Antibody design against a Lactococcus DUF3892 protein

An aspartate in one strand of the target, a DUF3892 domain-containing protein from Lactococcus, meets the starting antibody Fv through both its backbone and its side chain. Around it lie more strand residues, a short loop and part of a helix. All structures and binding outcomes here are computed, and none has been measured.

Target sequence: MEYQITHIRVSDNYVSSTDKITDVKLSSDLEYSVADIIRFINNDSRFFYTCAYSQADKVYLEAVCSANGILCLHTEANPISNDNLLSLPRF

Starting antibody, numbered sequentially along each chain: VH: QVQLKQSGPGLVQPSQSLSITCTVSGFSLTDSNIHWVRQSPGKGLEWLGVIYSNGDTLYNTPFTSRLSINKDNSKSQVFFKMNSLQSNDTAIYYCARFRLSRPDASAYWGQGTLVTVSA VL: DILLTQSPVILSVSPGERVSFSCRASQSVRDRVHWYQQRTNGSPRLLIKYASTLADGIPSRFSGSGSGTDFTLSINSVESEDIADYYCQQVFEELLTFGAGTKLELK

Here is the predicted structure of the unmutated complex.
Amino acid sequence: MEYQITHIRVSDNYVSSTDKITDVKLSSDLEYSVADIIRFINNDSRFFYTCAYSQADKVYLEAVCSANGILCLHTEANPISNDNLLSLPRF
Amino acid sequence: QVQLKQSGPGLVQPSQSLSITCTVSGFSLTDSNIHWVRQSPGKGLEWLGVIYSNGDTLYNTPFTSRLSINKDNSKSQVFFKMNSLQSNDTAIYYCARFRLSRPDASAYWGQGTLVTVSA
Amino acid sequence: DILLTQSPVILSVSPGERVSFSCRASQSVRDRVHWYQQRTNGSPRLLIKYASTLADGIPSRFSGSGSGTDFTLSINSVESEDIADYYCQQVFEELLTFGAGTKLELK
Repeated sequence: MEYQITHIRVSDNYVSSTDKITDVKLSSDLEYSVADIIRFINNDSRFFYTCAYSQADKVYLEAVCSANGILCLHTEANPISNDNLLSLPRF
Repeated sequence: QVQLKQSGPGLVQPSQSLSITCTVSGFSLTDSNIHWVRQSPGKGLEWLGVIYSNGDTLYNTPFTSRLSINKDNSKSQVFFKMNSLQSNDTAIYYCARFRLSRPDASAYWGQGTLVTVSA
Repeated sequence: DILLTQSPVILSVSPGERVSFSCRASQSVRDRVHWYQQRTNGSPRLLIKYASTLADGIPSRFSGSGSGTDFTLSINSVESEDIADYYCQQVFEELLTFGAGTKLELK
């Protein structure tokens, strides 16, 4: 199953990185913690977002391990520190 | 103020199709998901499906072959169609706007449409 | 599908009594349970969101609690206007489901 993320919640309203994302909201208007999404990814669910100008350009997420051993969300194949996931609207 | 108004009650013969129009006001269909739920004495409240703000749909598994939900954003109307009705489809059918995330979670329901499937 | 089991089927109480409604989920839904009231000939009305948060305009005699699989709706002093059917709903997955309901009636 593929699910679209439309909004993110962050722990720091002024400066954020992907390890600061605490929750996401899907197009279904359901909200989940990052831990829930990682559990769903580990159970073969896929999550994507789109850019503001192209609904057809899906960008998929992966779970990665931070330096502290904490799993967080990250855009697949995006080695740049400025993850486009952080451009999603907040909720 | 948020309102959902449904087309009136229907008598449907077996194997015929059901059509209900849900007309909304006080919000835009371009930023809302509209759910459909029916209620019968035997099964209580049963979620049927949803049309998302972007027009995508999800249907409950037993209904995937006979349910179609469409909308016209400019007319503020959602169209529910279900084919091949049988007597156990007799129910009150609702459209509803559900907001399911915090902090603004809410639910607004239409008045319901009684649908009776004759023998 | 996530099954919600409500008990009992009927609650009979006197005005002023405390009453509790039970809802049990077939798997953990965390706190993603909403509660609805439905009066005769009316549409469902949201009472409690996310297990314990009172919806706008709902009297404070209503409360909710629980997480995981076991959820409770309570009315601390039943009034005659509370005579209705009560339903729980899970909003943990996109295939939303409801309990079968509990009818509240006066003795």

What does heavy-chain R99S, in CDR-H3, do to the starting design? It is predicted to diminish binding. The arginine only grazes target D29, and with serine the complex cannot be modelled reliably. So faint a contact hardly explains the loss, and the starting design remains the current lead.

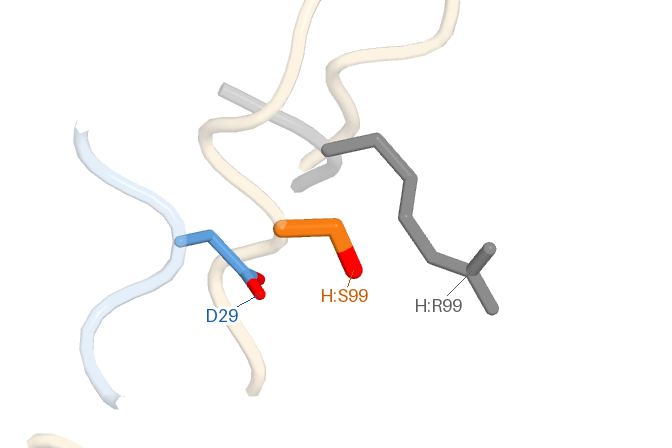
Heavy-chain R99S near target D29, with the old side chain gray, the new one orange and the target blue. Here and below, any dashes link polar atoms that lie close in one sampled model; some don't hold up in repeat predictions, and the text doesn't count them.

How does heavy-chain R102M fare together with light-chain E94L, in CDR-L3? Predicted affinity decreases sharply. Heavy-chain R102 forms a salt bridge with target E31, while light-chain E94 hydrogen-bonds to target S28 and rests against Y3 and L30. Hydrophobic replacements cannot supply those polar links, but no dependable pose emerges, and either could be responsible.

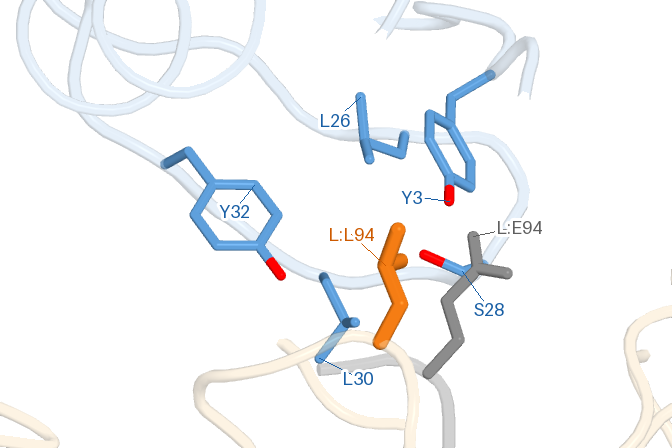
Light-chain E94L with target Y3, L26, S28, L30 and Y32.

What happens with heavy-chain S101M and light-chain R32N, in CDR-L1? The pair is predicted to diminish binding greatly. Heavy-chain S101 hydrogen-bonds to target D29, and light-chain R32 pairs its charge with target E31. Losing the hydroxyl or the charge could account for the result, though the variant's placement is uncertain.

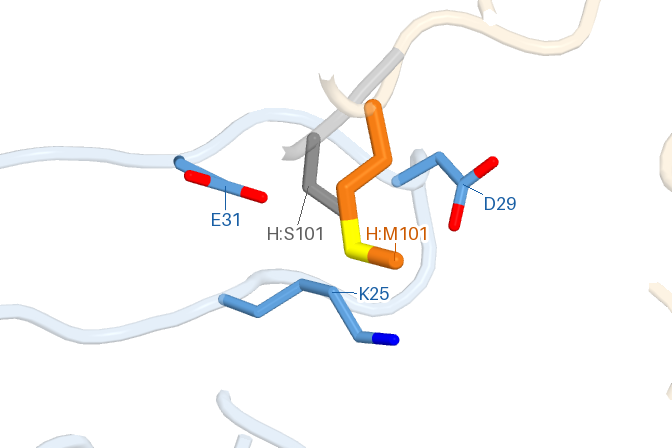
Heavy-chain S101M with target K25, D29 and E31.

What about light-chain R30Q, also in CDR-L1? Predicted affinity increases, and this becomes the current lead. The arginine forms a salt bridge with D36 on the target helix but also lies near the positive R39. Glutamine hydrogen-bonds to D36, probably keeping a useful link without the repulsion. The gain comes even though heavy-chain S101 stops packing against target D29.

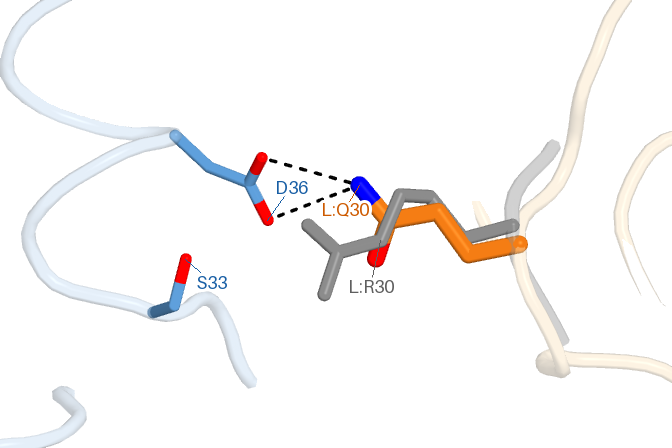
Light-chain R30Q with target S33 and D36.

Next, what comes of heavy-chain N33P/S101Y, in CDR-H1 and CDR-H3? A large decrease in affinity is predicted. Heavy-chain N33 hydrogen-bonds to the backbone of target S27, which proline cannot do. Tyrosine may also be too bulky for the serine's place beside target K25, E31 and F91. No trustworthy pose is available to test either idea.

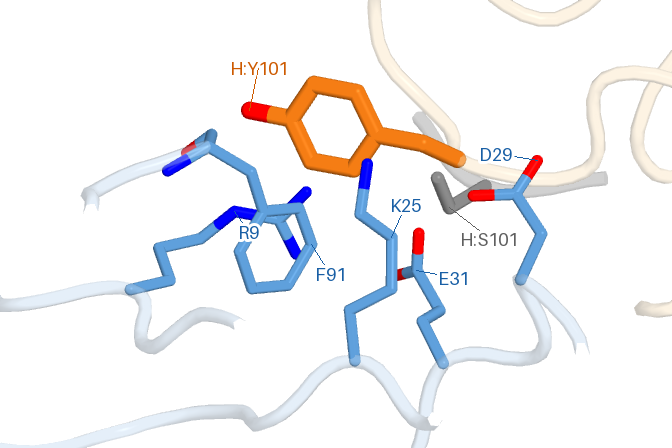
Heavy-chain S101Y, laid onto the earlier pose, with target R9, K25, D29, E31 and F91.

Does heavy-chain P103L, in CDR-H3, change anything? It is predicted to boost binding and joins the current lead. Proline just brushes target R9, and leucine makes no lasting contact. Elsewhere, heavy-chain N54 gains a hydrogen bond to target Q4, while heavy-chain S101 loses one to D29. The benefit may be indirect, perhaps from letting the loop settle differently.

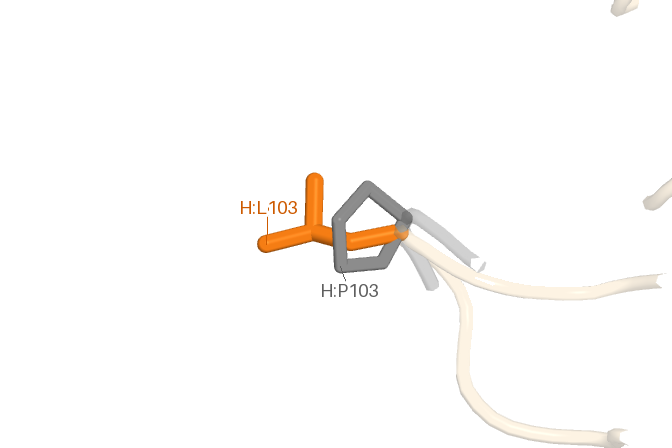
Heavy-chain P103L, with the old binder laid onto the new pose and no target residue near enough to draw.

What follows from light-chain R32H? Predicted affinity decreases steeply. In the current lead, this arginine hydrogen-bonds to the backbone of target E31, lies against Y32 and forms a salt bridge with D36. The variant has no reliable pose. Histidine, like the asparagine tried earlier, is shorter and largely uncharged, suggesting that reach and positive charge matter here.

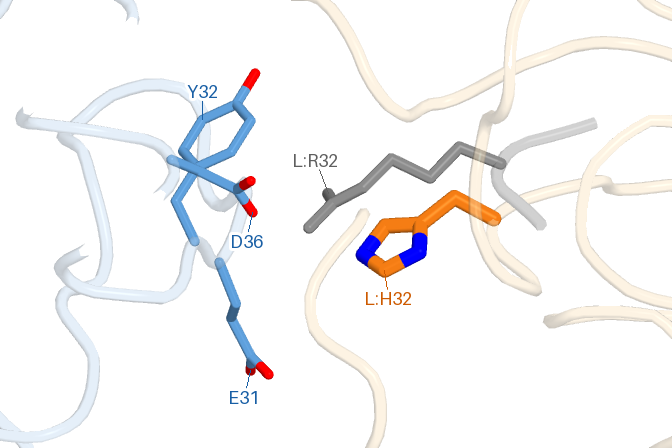
Light-chain R32H with target E31, Y32 and D36.

How does heavy-chain L100R, in CDR-H3, turn out? It is expected to diminish binding severely. The leucine nestles against target D29 and L30, and its backbone hydrogen-bonds to D29. Arginine leaves the docking uncertain, possibly because a long, charged side chain fits poorly against L30.

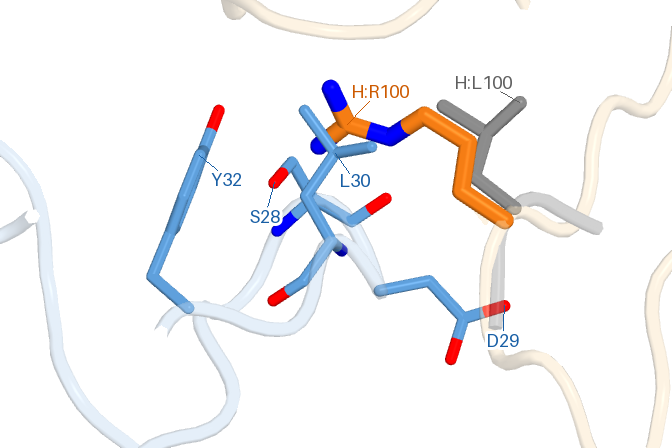
Heavy-chain L100R, laid onto the earlier pose, with target S28, D29, L30 and Y32.

What do heavy-chain D56S, in CDR-H2, and light-chain Q30Y do together? Computed affinity decreases. The aspartate has no stable contact, and the serine only skims target Q4. Tyrosine hydrogen-bonds to target R39 instead of D36. Heavy-chain N54 gains a bond to target Q55 and light-chain E94 packs against L26, but heavy-chain L100 and S101 lose backbone bonds to D29, and light-chain R32 loses its salt bridge with D36. These losses may outweigh the gains, though neither replacement can be blamed alone.

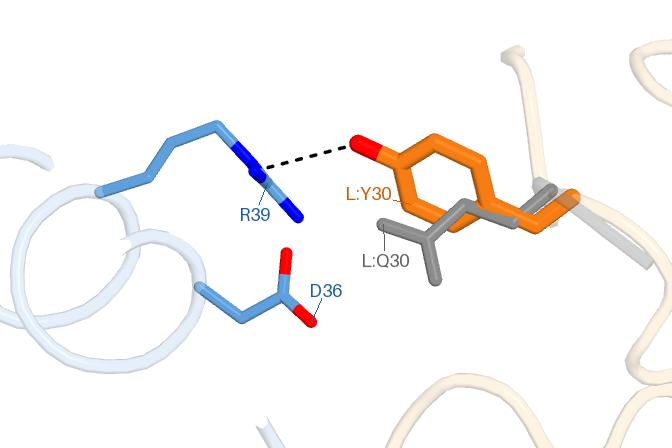
Light-chain Q30Y with target D36 and R39.

And heavy-chain L100T? This too is predicted to diminish binding greatly, leaving no credible pose. Threonine is smaller and more polar than leucine and probably covers target L30 less well. Taken with the arginine result, this suggests the position needs a hydrophobic side chain of about leucine's size.

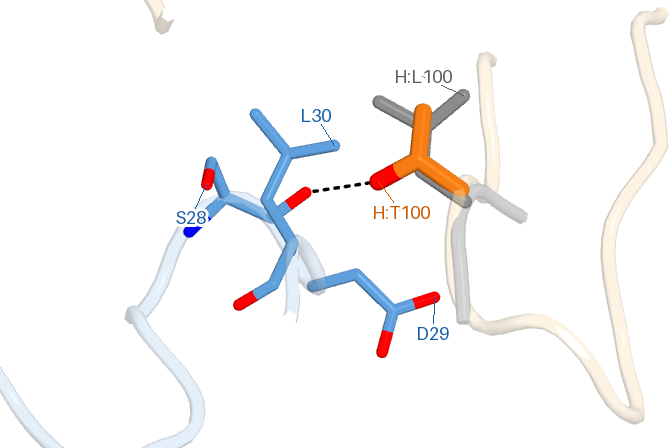
Heavy-chain L100T with target S28, D29 and L30.

What is the effect of light-chain E94T? Modelled affinity decreases sharply. The glutamate lies against target Y3 and S28 and hydrogen-bonds to S28. The short, branched threonine may not reproduce that fit, but its complex is too uncertain to say.

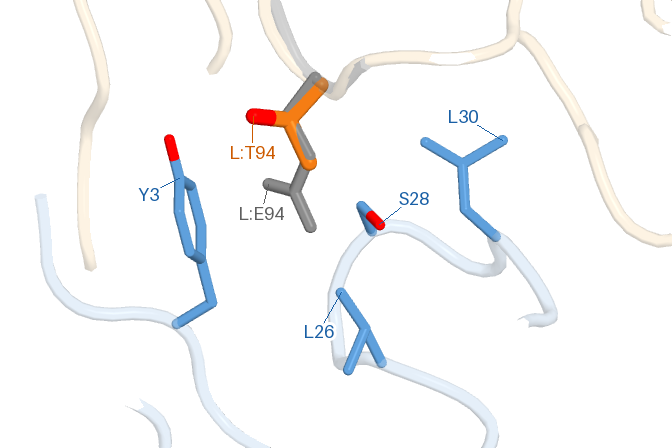
Light-chain E94T, laid onto the earlier pose, with target Y3, L26, S28 and L30.

How does a round with heavy-chain N33H/L58V, in CDR-H1 and CDR-H2, go? Together they are predicted to diminish binding heavily. Asparagine's hydrogen bonds to the backbone of target S27 and S28 give way to glancing histidine contacts, and valine loses leucine's packing against target M1. Heavy-chain S101 gains a bond to target E31, but heavy-chain N54 lets go of Q4, and light-chain E94 loses its packing on Y3 and its bond to S28. The disturbance thus reaches well beyond the replaced residues.

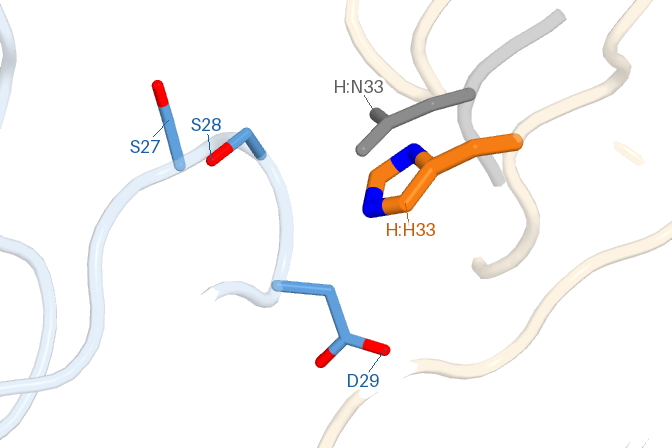
Heavy-chain N33H with target S27, S28 and D29.

What does heavy-chain N54P, in CDR-H2, bring? A large decrease in predicted affinity follows, with no settled pose. Proline cannot make asparagine's hydrogen bond to target Q4, and it may also distort the loop.

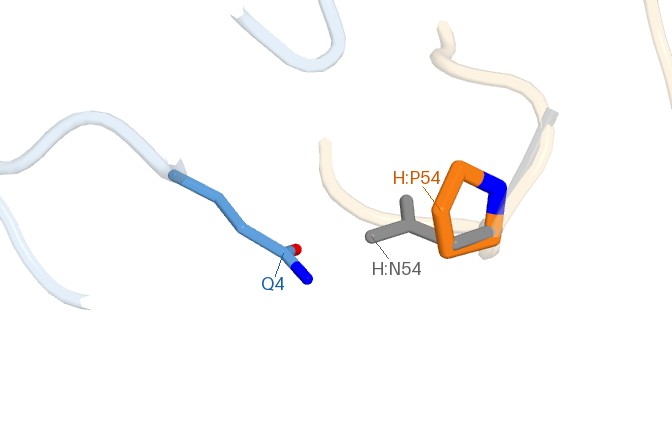
Heavy-chain N54P, laid onto the earlier pose, with target Q4.

What happens with heavy-chain L58G? Predicted affinity is essentially unchanged, and the current lead stays. Glycine gives up the packing against target M1, so that contact seems dispensable. By inference, the histidine is the likelier cause of the loss with heavy-chain N33H/L58V.

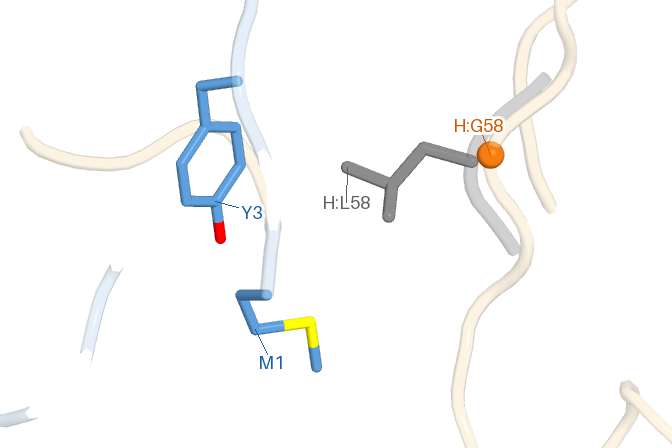
Heavy-chain L58G with target M1 and Y3.

How does light-chain E94R fare? It is predicted to diminish binding greatly. Arginine reverses the charge and adds length beside target Y3 and S28. Crowding is plausible, but without a dependable pose the cause stays open.

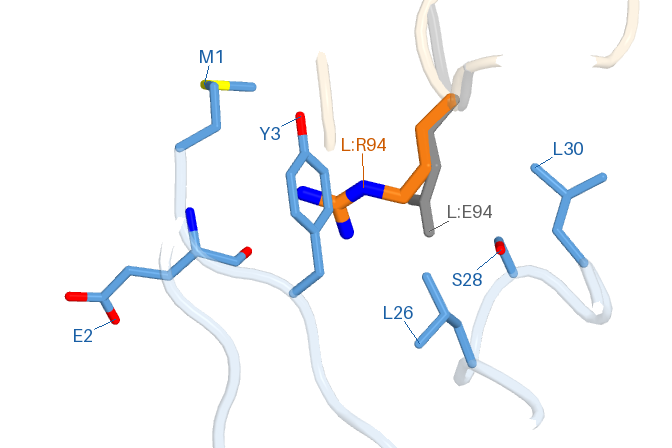
Light-chain E94R, laid onto the earlier pose, with target M1, E2, Y3, L26, S28 and L30.

What comes of heavy-chain D56N with light-chain E94P? Predicted affinity increases, making this the current lead. Asparagine hydrogen-bonds to target Q4, where aspartate had no lasting contact. Proline gives up the hydrogen bond to target S28 but packs against Y3, S28 and L30. Its compact, rigid ring may suit this patch in a way that leucine, threonine and arginine do not, although the two replacements cannot be credited separately.

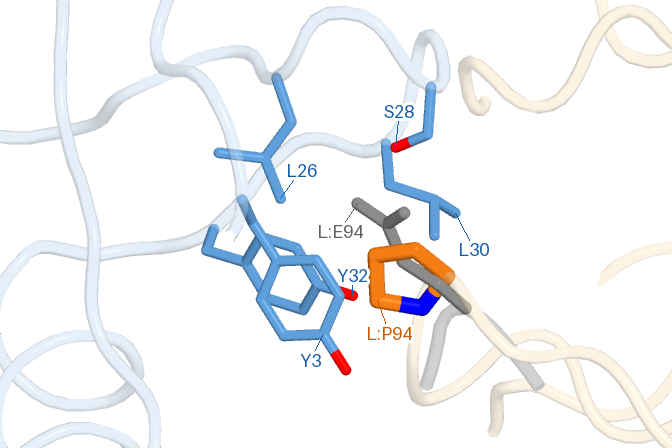
Light-chain E94P with target Y3, L26, S28, L30 and Y32.

This is the best design overall, carrying heavy-chain D56N/P103L and light-chain R30Q/E94P. Its predicted binding is far stronger than the starting design's, and its modelled interface is moderately confident.

Final antibody: VH: QVQLKQSGPGLVQPSQSLSITCTVSGFSLTDSNIHWVRQSPGKGLEWLGVIYSNGNTLYNTPFTSRLSINKDNSKSQVFFKMNSLQSNDTAIYYCARFRLSRLDASAYWGQGTLVTVSA VL: DILLTQSPVILSVSPGERVSFSCRASQSVQDRVHWYQQRTNGSPRLLIKYASTLADGIPSRFSGSGSGTDFTLSINSVESEDIADYYCQQVFEPLLTFGAGTKLELK

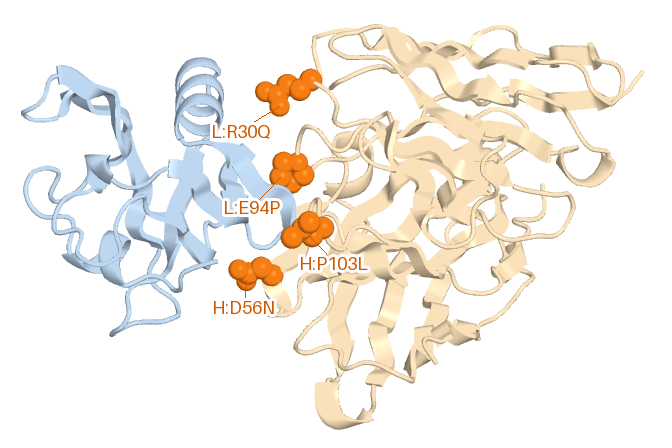
The final complex, with the target pale blue, the antibody pale orange and the changed side chains as orange spheres.

The predictions favor a binder that holds the target strand around D29 with backbone hydrogen bonds from heavy-chain L100 and S101, with leucine covering target L30. They favor small amides at heavy-chain 33, for the backbone of target S27, and at heavy-chain 54 and probably 56, for Q4. Heavy-chain 99 does better as arginine than serine, and 103 as leucine than proline, for reasons the contacts leave unclear, while 58 can lose its side chain.

On the light chain, the predictions favor arginine at 32 to reach target E31 and D36, and neutral glutamine at 30, near both D36 and R39. Light-chain F92 packs against target F40, though it is never varied. Light-chain 94 is selective, with proline against target Y3 and L30 in the best design and glutamate also workable. The predictions argue against positive charge beside target R39, polar replacements at heavy-chain 100, proline at heavy-chain 54, a shorter residue at light-chain 32 and threonine or arginine at light-chain 94. Bulk at heavy-chain 101 and replacing heavy-chain N33 also look unfavorable, though both are tested only alongside other changes.